The target is the PadR protein from Lactobacillales.

Target sequence: MPRPRVLPYIILGLLNKNGMMSGKDMISEFKTDISEFWTVSHSQLYPELQRMVDEKQIKVAEDVEVKDRKVINYVIEAKGQETLKRWLAEPITLKNDELTSLKLYCISDQRAPILQQILKQCLALHQQKVVHLKARKELLFGDELAIKANYGHYLILSRAIERESDYVNWLQSKIN

Starting minibinder sequence: MSRENLNDEEIREYIREVRELVEKAKSDDLEDMLLITTEAFETGEQSNEEIIKQLNFILELLKRL

Structure prediction before any mutation:
């Protein structure tokens, strides 16, 4: 089953945030800041840029020369801005929650209404995860004998509860 | 000048022609684009159609410089 293309949204987010970027600028960001939470195959970058230019989501900016080198820059167009806006507004679900960090990375203004929408949807999703995991722990590990019989599973489950509870608390602290 | 429906040997010649032009352009971006496109062709990572599209794109960008 083909995976949804995510790279176009990363490109749109970067351009919307920074205004003008070259392919080399984007690759640099992929290798540094973005690599901390997402792996981007930069072999896909230039085919994607060409497609996005053809689709008029972005355009090649006027030529600039920096230090005797010719730089090819891209800027986001209105169609690309609308595409990014629709993507940021898509509901967060169990199937797409891995993309939440990328959406947040695309948002620089703490007052943007979409930021609160994303945080609230993520909170609702993860609150349900905590309820589910605690119910599973009660069911599977309600006594010491059960814990002794499957201690590794107990560790995974108890750690997952701790991780998800901490995330819920953090999300609540960022919601106005 | 866009091209279409090239076989592997024709694509190798197209890459050589594009490389000569890119070397004159003094653009890190175009050099990077060509390197990535060439590697994708040699490994078979992308179809010939995609490789040709990328080479055509590089030539279009060269016209802007």
């Amino acid at each position: 089953m083909p995976r949804p293309r995510v790279l176009p949204y990363i490109i749109l987010g970067l351009l919307n945030k920074n205004g003008m970027m070259s392919g080399k600028d984007m690759i640099s960001e992929f290798k540094t800041d973005i690599s901390e939470f997402w792996t981007v195959s930069h072999s896909q970058l230039y085919p994607e840029l060409q497609r996005m230019v053809d689709e008029k989501q972005i355009k090649v900016a006027e030529d600039v020369e920096v230090k005797d080198r010719k730089v090819i820059n891209y800027v986001i167009e209105a169609k690309g801005q609308e595409t990014l806006k629709r993507w940021l507004a898509e509901p967060i679900t169990l199937k797409n929650d891995e993309l939440t960090s990328l959406k947040l990375y695309c948002i620089s203004d703490q007052r943007a209404p979409i930021l609160q929408q994303i945080l609230k949807q993520c909170l609702a999703l993860h609150q349900q995860k905590v309820v589910h995991l605690k119910a599973r722990k009660e069911l599977l590990f309600g006594d010491e004998l059960a814990i002794k019989a499957n201690y590794g599973h107990y560790l995974i489950l108890s750690r997952a509860i701790e991780r998800e509870s901490d995330y819920v608390n953090w999300l609540q602290s960022k919601i106005n | 000048m866009s091209r279409e429906n090239l076989n592997d040997e024709e694509i190798r010649e197209y890459i050589r022609e594009v490389r000569e032009l890119v070397e004159k352009a003094k653009s890190d971006d175009l050099e990077d684009m060509l390197l990535i496109t060439t590697e994708a062709f040699e490994t078979g990572e992308q179809s010939n159609e995609e490789i040709i599209k990328q080479l055509n794109f590089i030539l279009e960008l060269l016209k802007r410089l």

All structures and effects on binding here were computed rather than measured, and each outcome reflects how a predicted interface scored.

Round 1 tried D29F/Q54L, and the modelled interaction got far weaker than in the starting design. In the binder's second helix, Asp29 had hydrogen-bonded to the backbone of target Lys24 and Ile72, while Gln54 in its third helix lay against target Pro47. The variant could not be placed reliably. Phenylalanine cannot make aspartate's side-chain hydrogen bonds, a plausible cause, though the two mutations were not separated.

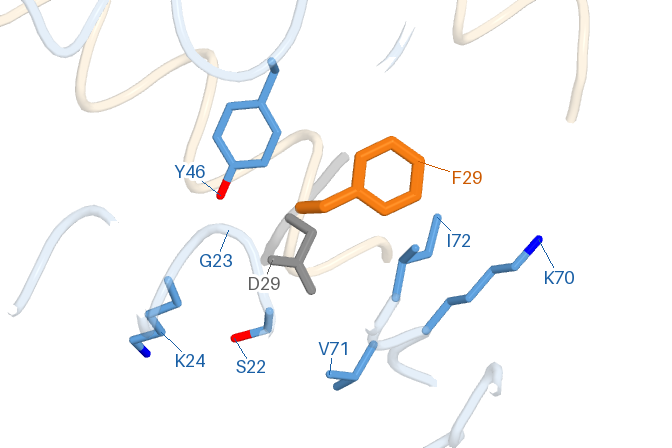
D29F near target Lys24 and Ile72, with the old side chain gray, the new one orange and target residues blue. Only one of the repeated predictions is pictured each time, with dashes for its possible hydrogen bonds; the text follows the consensus of the predictions, so the two can differ.

In round 2, M33F/Q54M/F57R/L61S scored far below the starting design. The original residues had covered target Tyr46, Pro47, Gln50, Val60 and Ile72, and no dependable binding mode remained. Putting a charged arginine and a small serine in place of nonpolar side chains probably disrupted that packing.

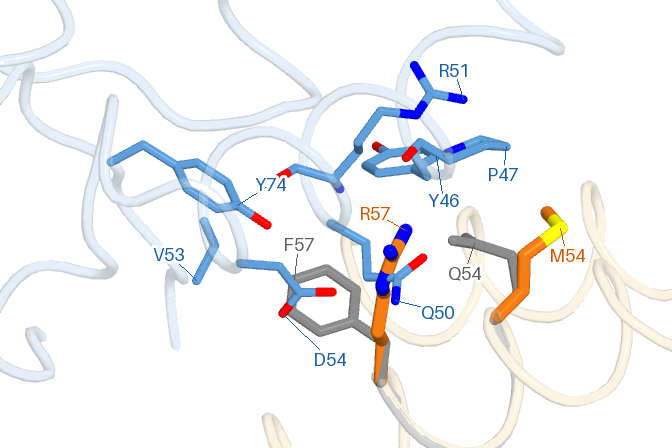
F57R and Q54M overlaid on the earlier pose, near target Tyr46, Pro47 and Gln50.

M33D/F57L, in round 3, also left the modelled interaction much weaker. Binder Met33 had rested on target Tyr46, and binder Phe57 on target Gln50. The new contacts were too uncertain to read, but aspartate would be costly to bury against a ring, and leucine offers less surface than phenylalanine.

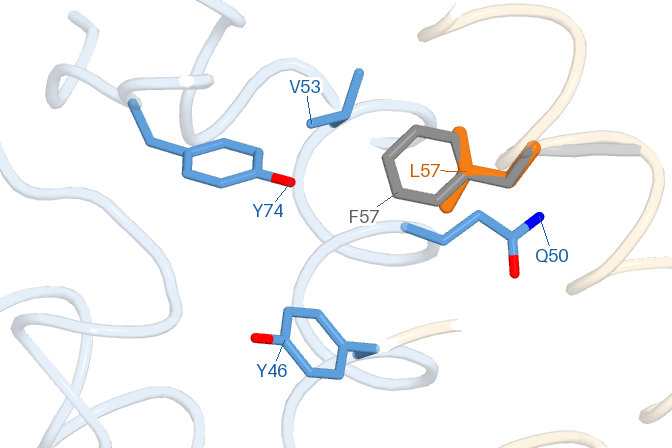
F57L overlaid on the earlier pose, near target Gln50, Val53 and Tyr74.

Round 4 introduced I36V/E45F, which scored above the start and became the running best. In the binder's second helix, Val36 kept isoleucine's contacts with target Ser43 and Tyr46 and added target His42, to which binder Asp32 gained a hydrogen bond. In the binder's following loop, Phe45 gave up glutamate's hydrogen bond to target Ser43 and found no lasting partner. The smaller valine may have let the helix settle closer.

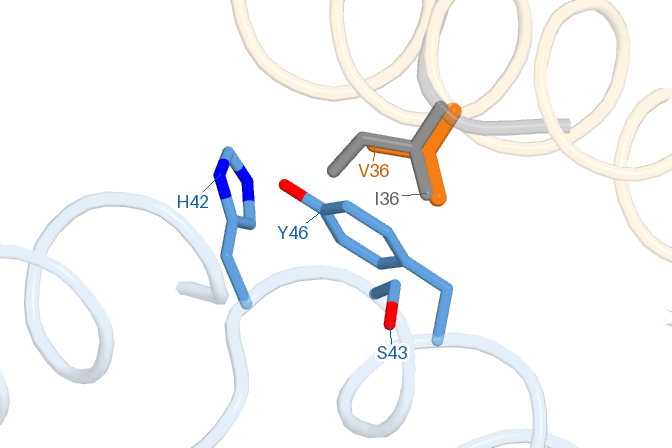
I36V beside target His42, Ser43 and Tyr46.

With S27E/D28Q/D29I/M33I in round 5, the design fell far below the running best. Binder Ser27 had hydrogen-bonded to the backbone of target Lys70, and binder Asp28 had formed a salt bridge with target Arg69. Replacing both along with Asp29 likely dismantled a polar anchor, although there was no trustworthy pose to confirm it.

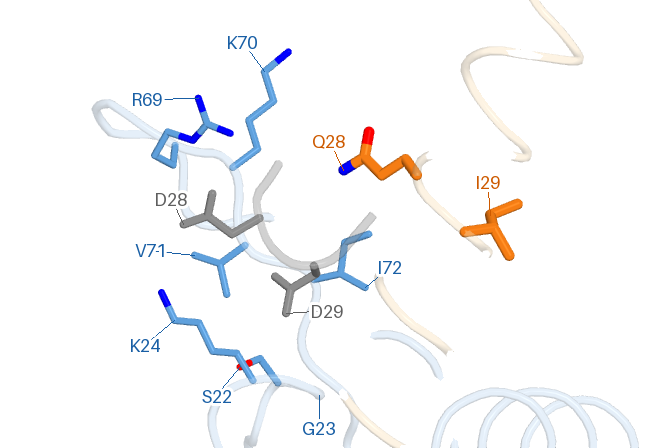
D29I and D28Q overlaid on the earlier pose, near target Lys24, Arg69 and Ile72.

Round 6 made L21E/L35R/Q46Y/I51V; the modelled interaction got stronger, and all four mutations were carried forward. In the binder's loop, Gln46 had only grazed target Ser43 and Pro47, whereas tyrosine packed against both and hydrogen-bonded to the Ser43 backbone. Binder Phe45, Glu50 and Lys53 also gained contacts, with target Ser43, Pro47 and Gln50 respectively. Binder Arg35 just brushed target His42, and Glu21 and Val51 made no steady contact, so the tyrosine was the likeliest contributor, though never tested alone.

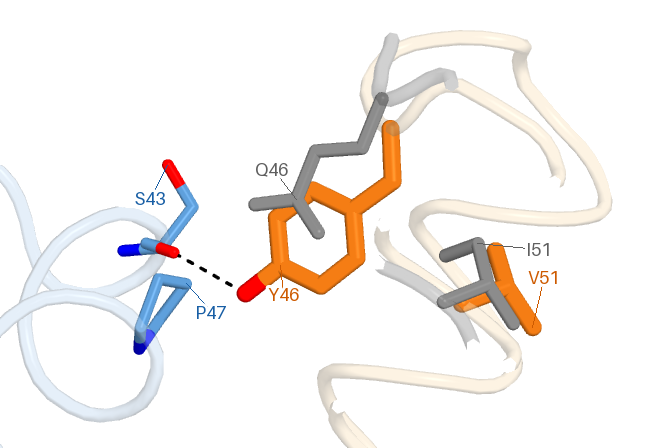
Q46Y and I51V, with target Ser43 and Pro47.

E31L/Q54F/F57Y/L61F scored far below the new running best in round 7. Binder Glu31 had paired with target Arg69, Gln54 had hydrogen-bonded to target Gln50, and Leu61 had nestled against target Val60 and Ile72. No reliable complex emerged, perhaps because of the lost polar groups or crowding by the larger rings.

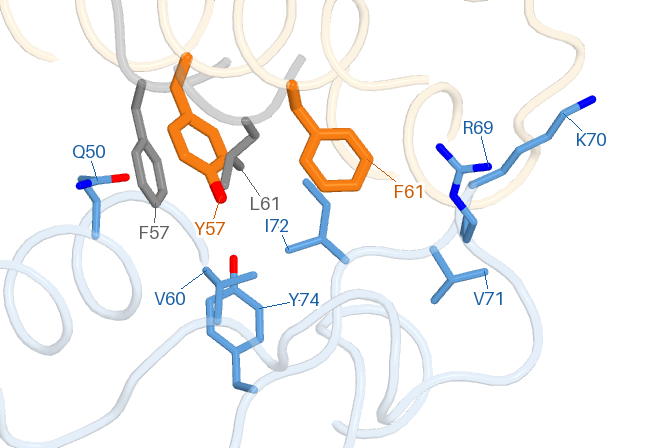
L61F and F57Y near target Gln50, Val60 and Ile72.

Round 8, Y46R/K53Y, weakened the modelled interaction. Binder Arg46 kept the hydrogen bond to the backbone of target Ser43 but lost the ring's packing on Ser43 and Pro47. Binder Tyr53 added packing on target Gln50 and a hydrogen bond to target Asp54, yet binder Phe45, Glu50 and Gln54 all lost contacts. This suggested that the ring at binder position 46 mattered beyond its hydrogen bond.

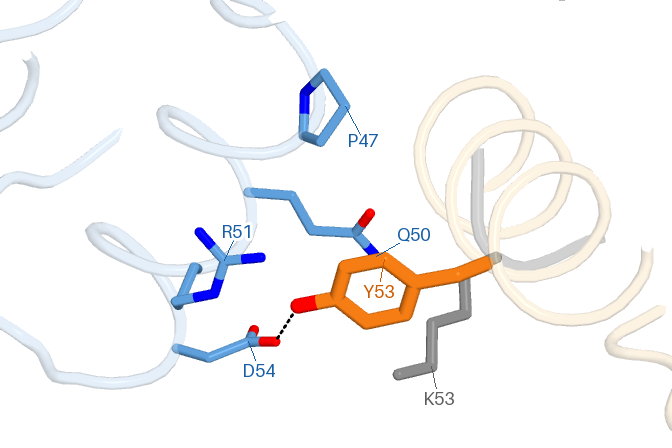
K53Y near target Gln50, Arg51 and Asp54.

In round 9, L30V/E50G scored about level with the running best and was not kept. Binder Val30 scarcely reached target Ile72, where leucine had packed, and Gly50 lost glutamate's contact with target Pro47. New hydrogen bonds, from binder Gln54 to target Tyr46 and binder Leu65 to target Lys70, may have offset these and other losses.

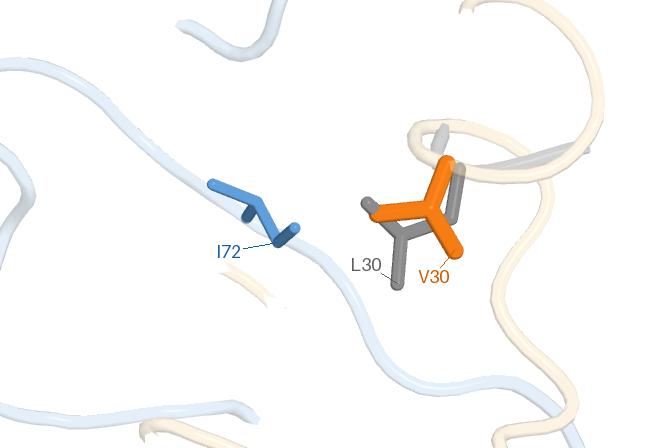
L30V beside target Ile72.

The modelled interaction became far weaker with D29L/K53Q in round 10, and the binder had no dependable placement. Binder Lys53 had bonded to target Gln50 through its backbone, which glutamine could also offer. Suspicion therefore fell on Leu29, similar to aspartate in shape but unable to accept its hydrogen bonds.

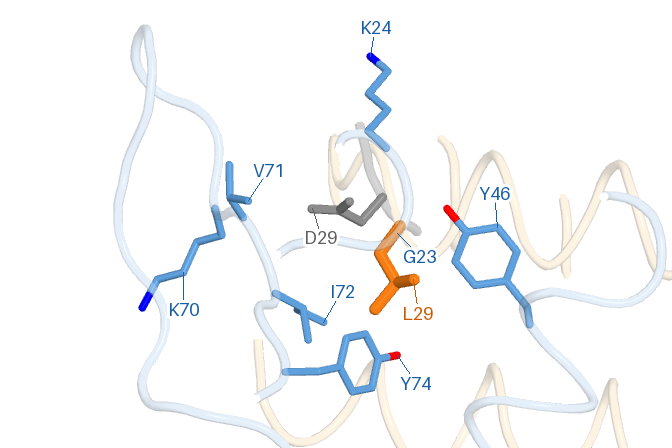
D29L near target Gly23, Lys24 and Ile72.

Round 11 tested D28E/D29L, which scored far below the running best. Binder Asp28 had bridged target Lys24 and Arg69, and glutamate preserved that charge. The pose was again unresolved, as in every variant lacking Asp29, which pointed to that residue without isolating it.

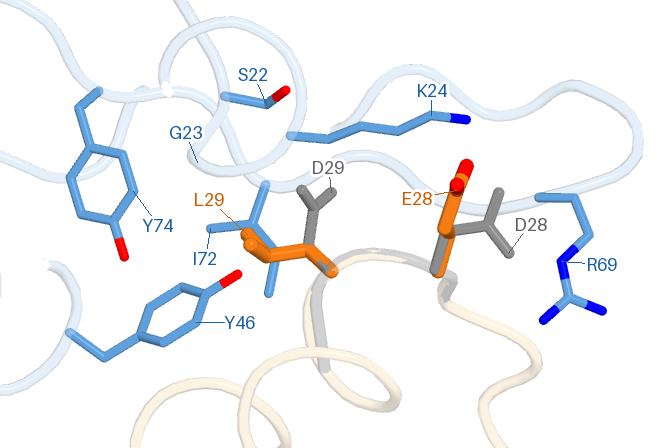
D29L and D28E overlaid on the earlier pose, near target Lys24, Arg69 and Ile72.

D32L/R35T gave a weaker modelled interaction in round 12. Binder Leu32 packed against target Lys24, Ile27 and Tyr46 but gave up aspartate's hydrogen bonds to target His42 and Tyr46, while Thr35 lost arginine's faint touch on His42. Binder Asp29 also let go of target Lys24, and Val36 of target His42 and Ser43. Nonpolar contact apparently could not replace the polar network.

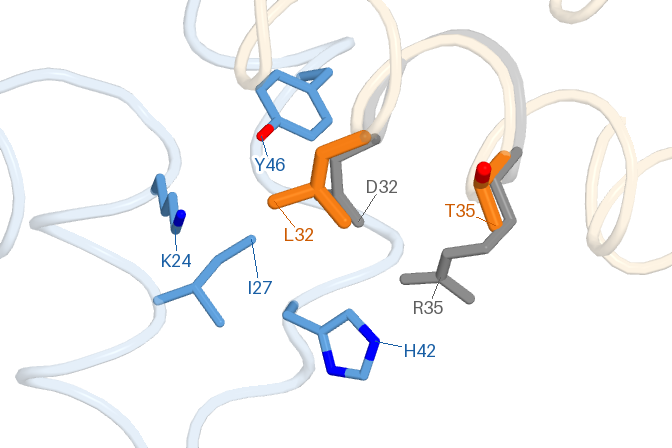
D32L and R35T, with target Lys24, Ile27, His42 and Tyr46.

Round 13 combined V36E/E50P/R64S/L65P and landed far below the running best. Binder Glu36 held only target Tyr46, Pro50 left target Pro47, and Ser64 traded packing on target Val60 for a backbone hydrogen bond to target Lys70. Binder Pro65 merely skimmed target Asp63. Despite some gains elsewhere, binder Asp29 and Asp32 lost hydrogen bonds. A charge in valine's snug site and prolines in or beside a helix could each have hurt.

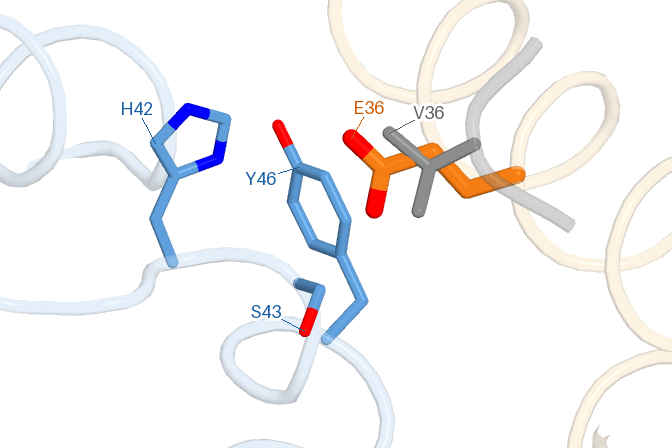
V36E beside target His42, Ser43 and Tyr46.

In round 14, M33W/Q54Y made the modelled interaction much weaker. Both rings found partners, binder Trp33 on target Tyr46 and Gln50, and Tyr54 on target Pro47 and Gln50. However, glutamine's hydrogen bond to Gln50 vanished, binder Asp29 lost target Ile72, and binder Glu31 lost target Arg69. The added bulk may have pushed the acidic anchor out of position.

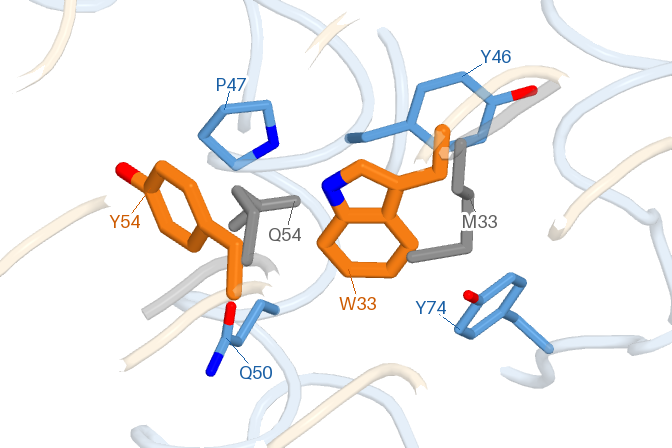
Q54Y and M33W near target Tyr46, Pro47 and Gln50.

F45E/R64K, in round 15, scored above the running best and replaced it. Binder position 45 returned to glutamate, exchanging packing on target Ser43 for a hydrogen bond, while Lys64 lay against target Val60 as arginine had. A polar partner may suit the serine better, which would make I36V the likelier source of the gain in round 4, but neither round separated its mutations.

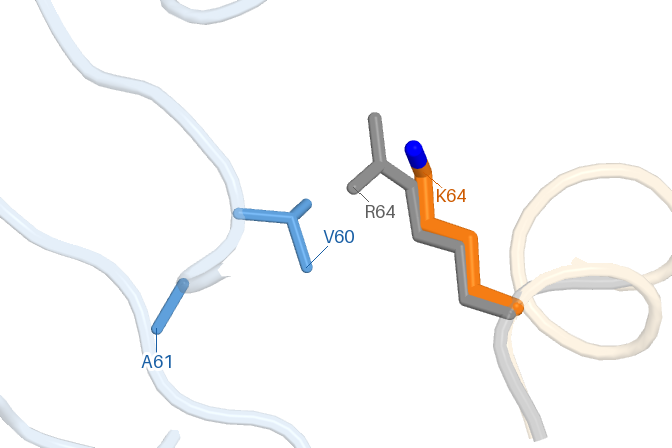
R64K beside target Val60 and Ala61.

Round 16 brought D28Y/M33L, and the modelled interaction got weaker. Binder Tyr28 leaned on target Lys24 but lost aspartate's salt bridges to Lys24 and Arg69. Since binder Leu33 still packed against target Tyr46, the missing charge was the more likely cause.

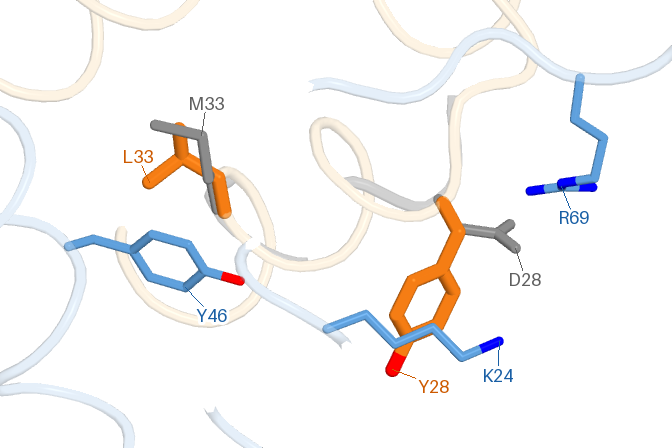
D28Y and M33L, with target Lys24, Tyr46 and Arg69.

The best design overall came from round 15. It carried L21E/L35R/I36V/Q46Y/I51V/R64K and scored far above the start, with a confidently predicted interface.

Final sequence: MSRENLNDEEIREYIREVREEVEKAKSDDLEDMLRVTTEAFETGEYSNEEVIKQLNFILELLKKL

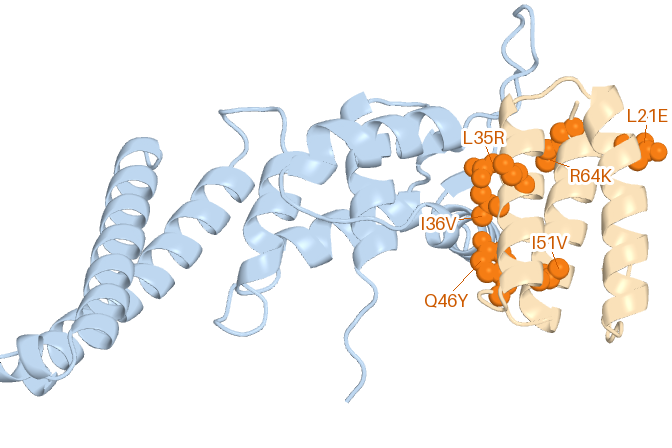
The final complex, with the target pale blue, the binder pale orange and side chains that differ from the start as orange spheres.

The predictions favored an acidic start to the binder's second helix: Asp28 facing target Lys24 and Arg69, Glu31 also facing Arg69, Asp29 bonding to the target backbone at Lys24 and Ile72, and Asp32 bonding to target His42 and Tyr46. Alongside it, they favored moderately sized nonpolar residues, Met33 and Val36, against target Tyr46. In the binder's loop, polar Glu45 and aromatic Tyr46 suited the patch around target Ser43 and Pro47. The third helix did best with Gln54 and Phe57 at target Gln50, and Leu61 at target Val60 and Ile72.

Binder positions 30 and 50 tolerated smaller residues. The changes to avoid, all inferred from combined mutations, were hydrophobic replacements for the acidic residues (especially Asp29), charges at positions 33, 36 or 57, and large rings at 33 and 54. Predicted binding suffered when new contacts came at the expense of the acidic anchor.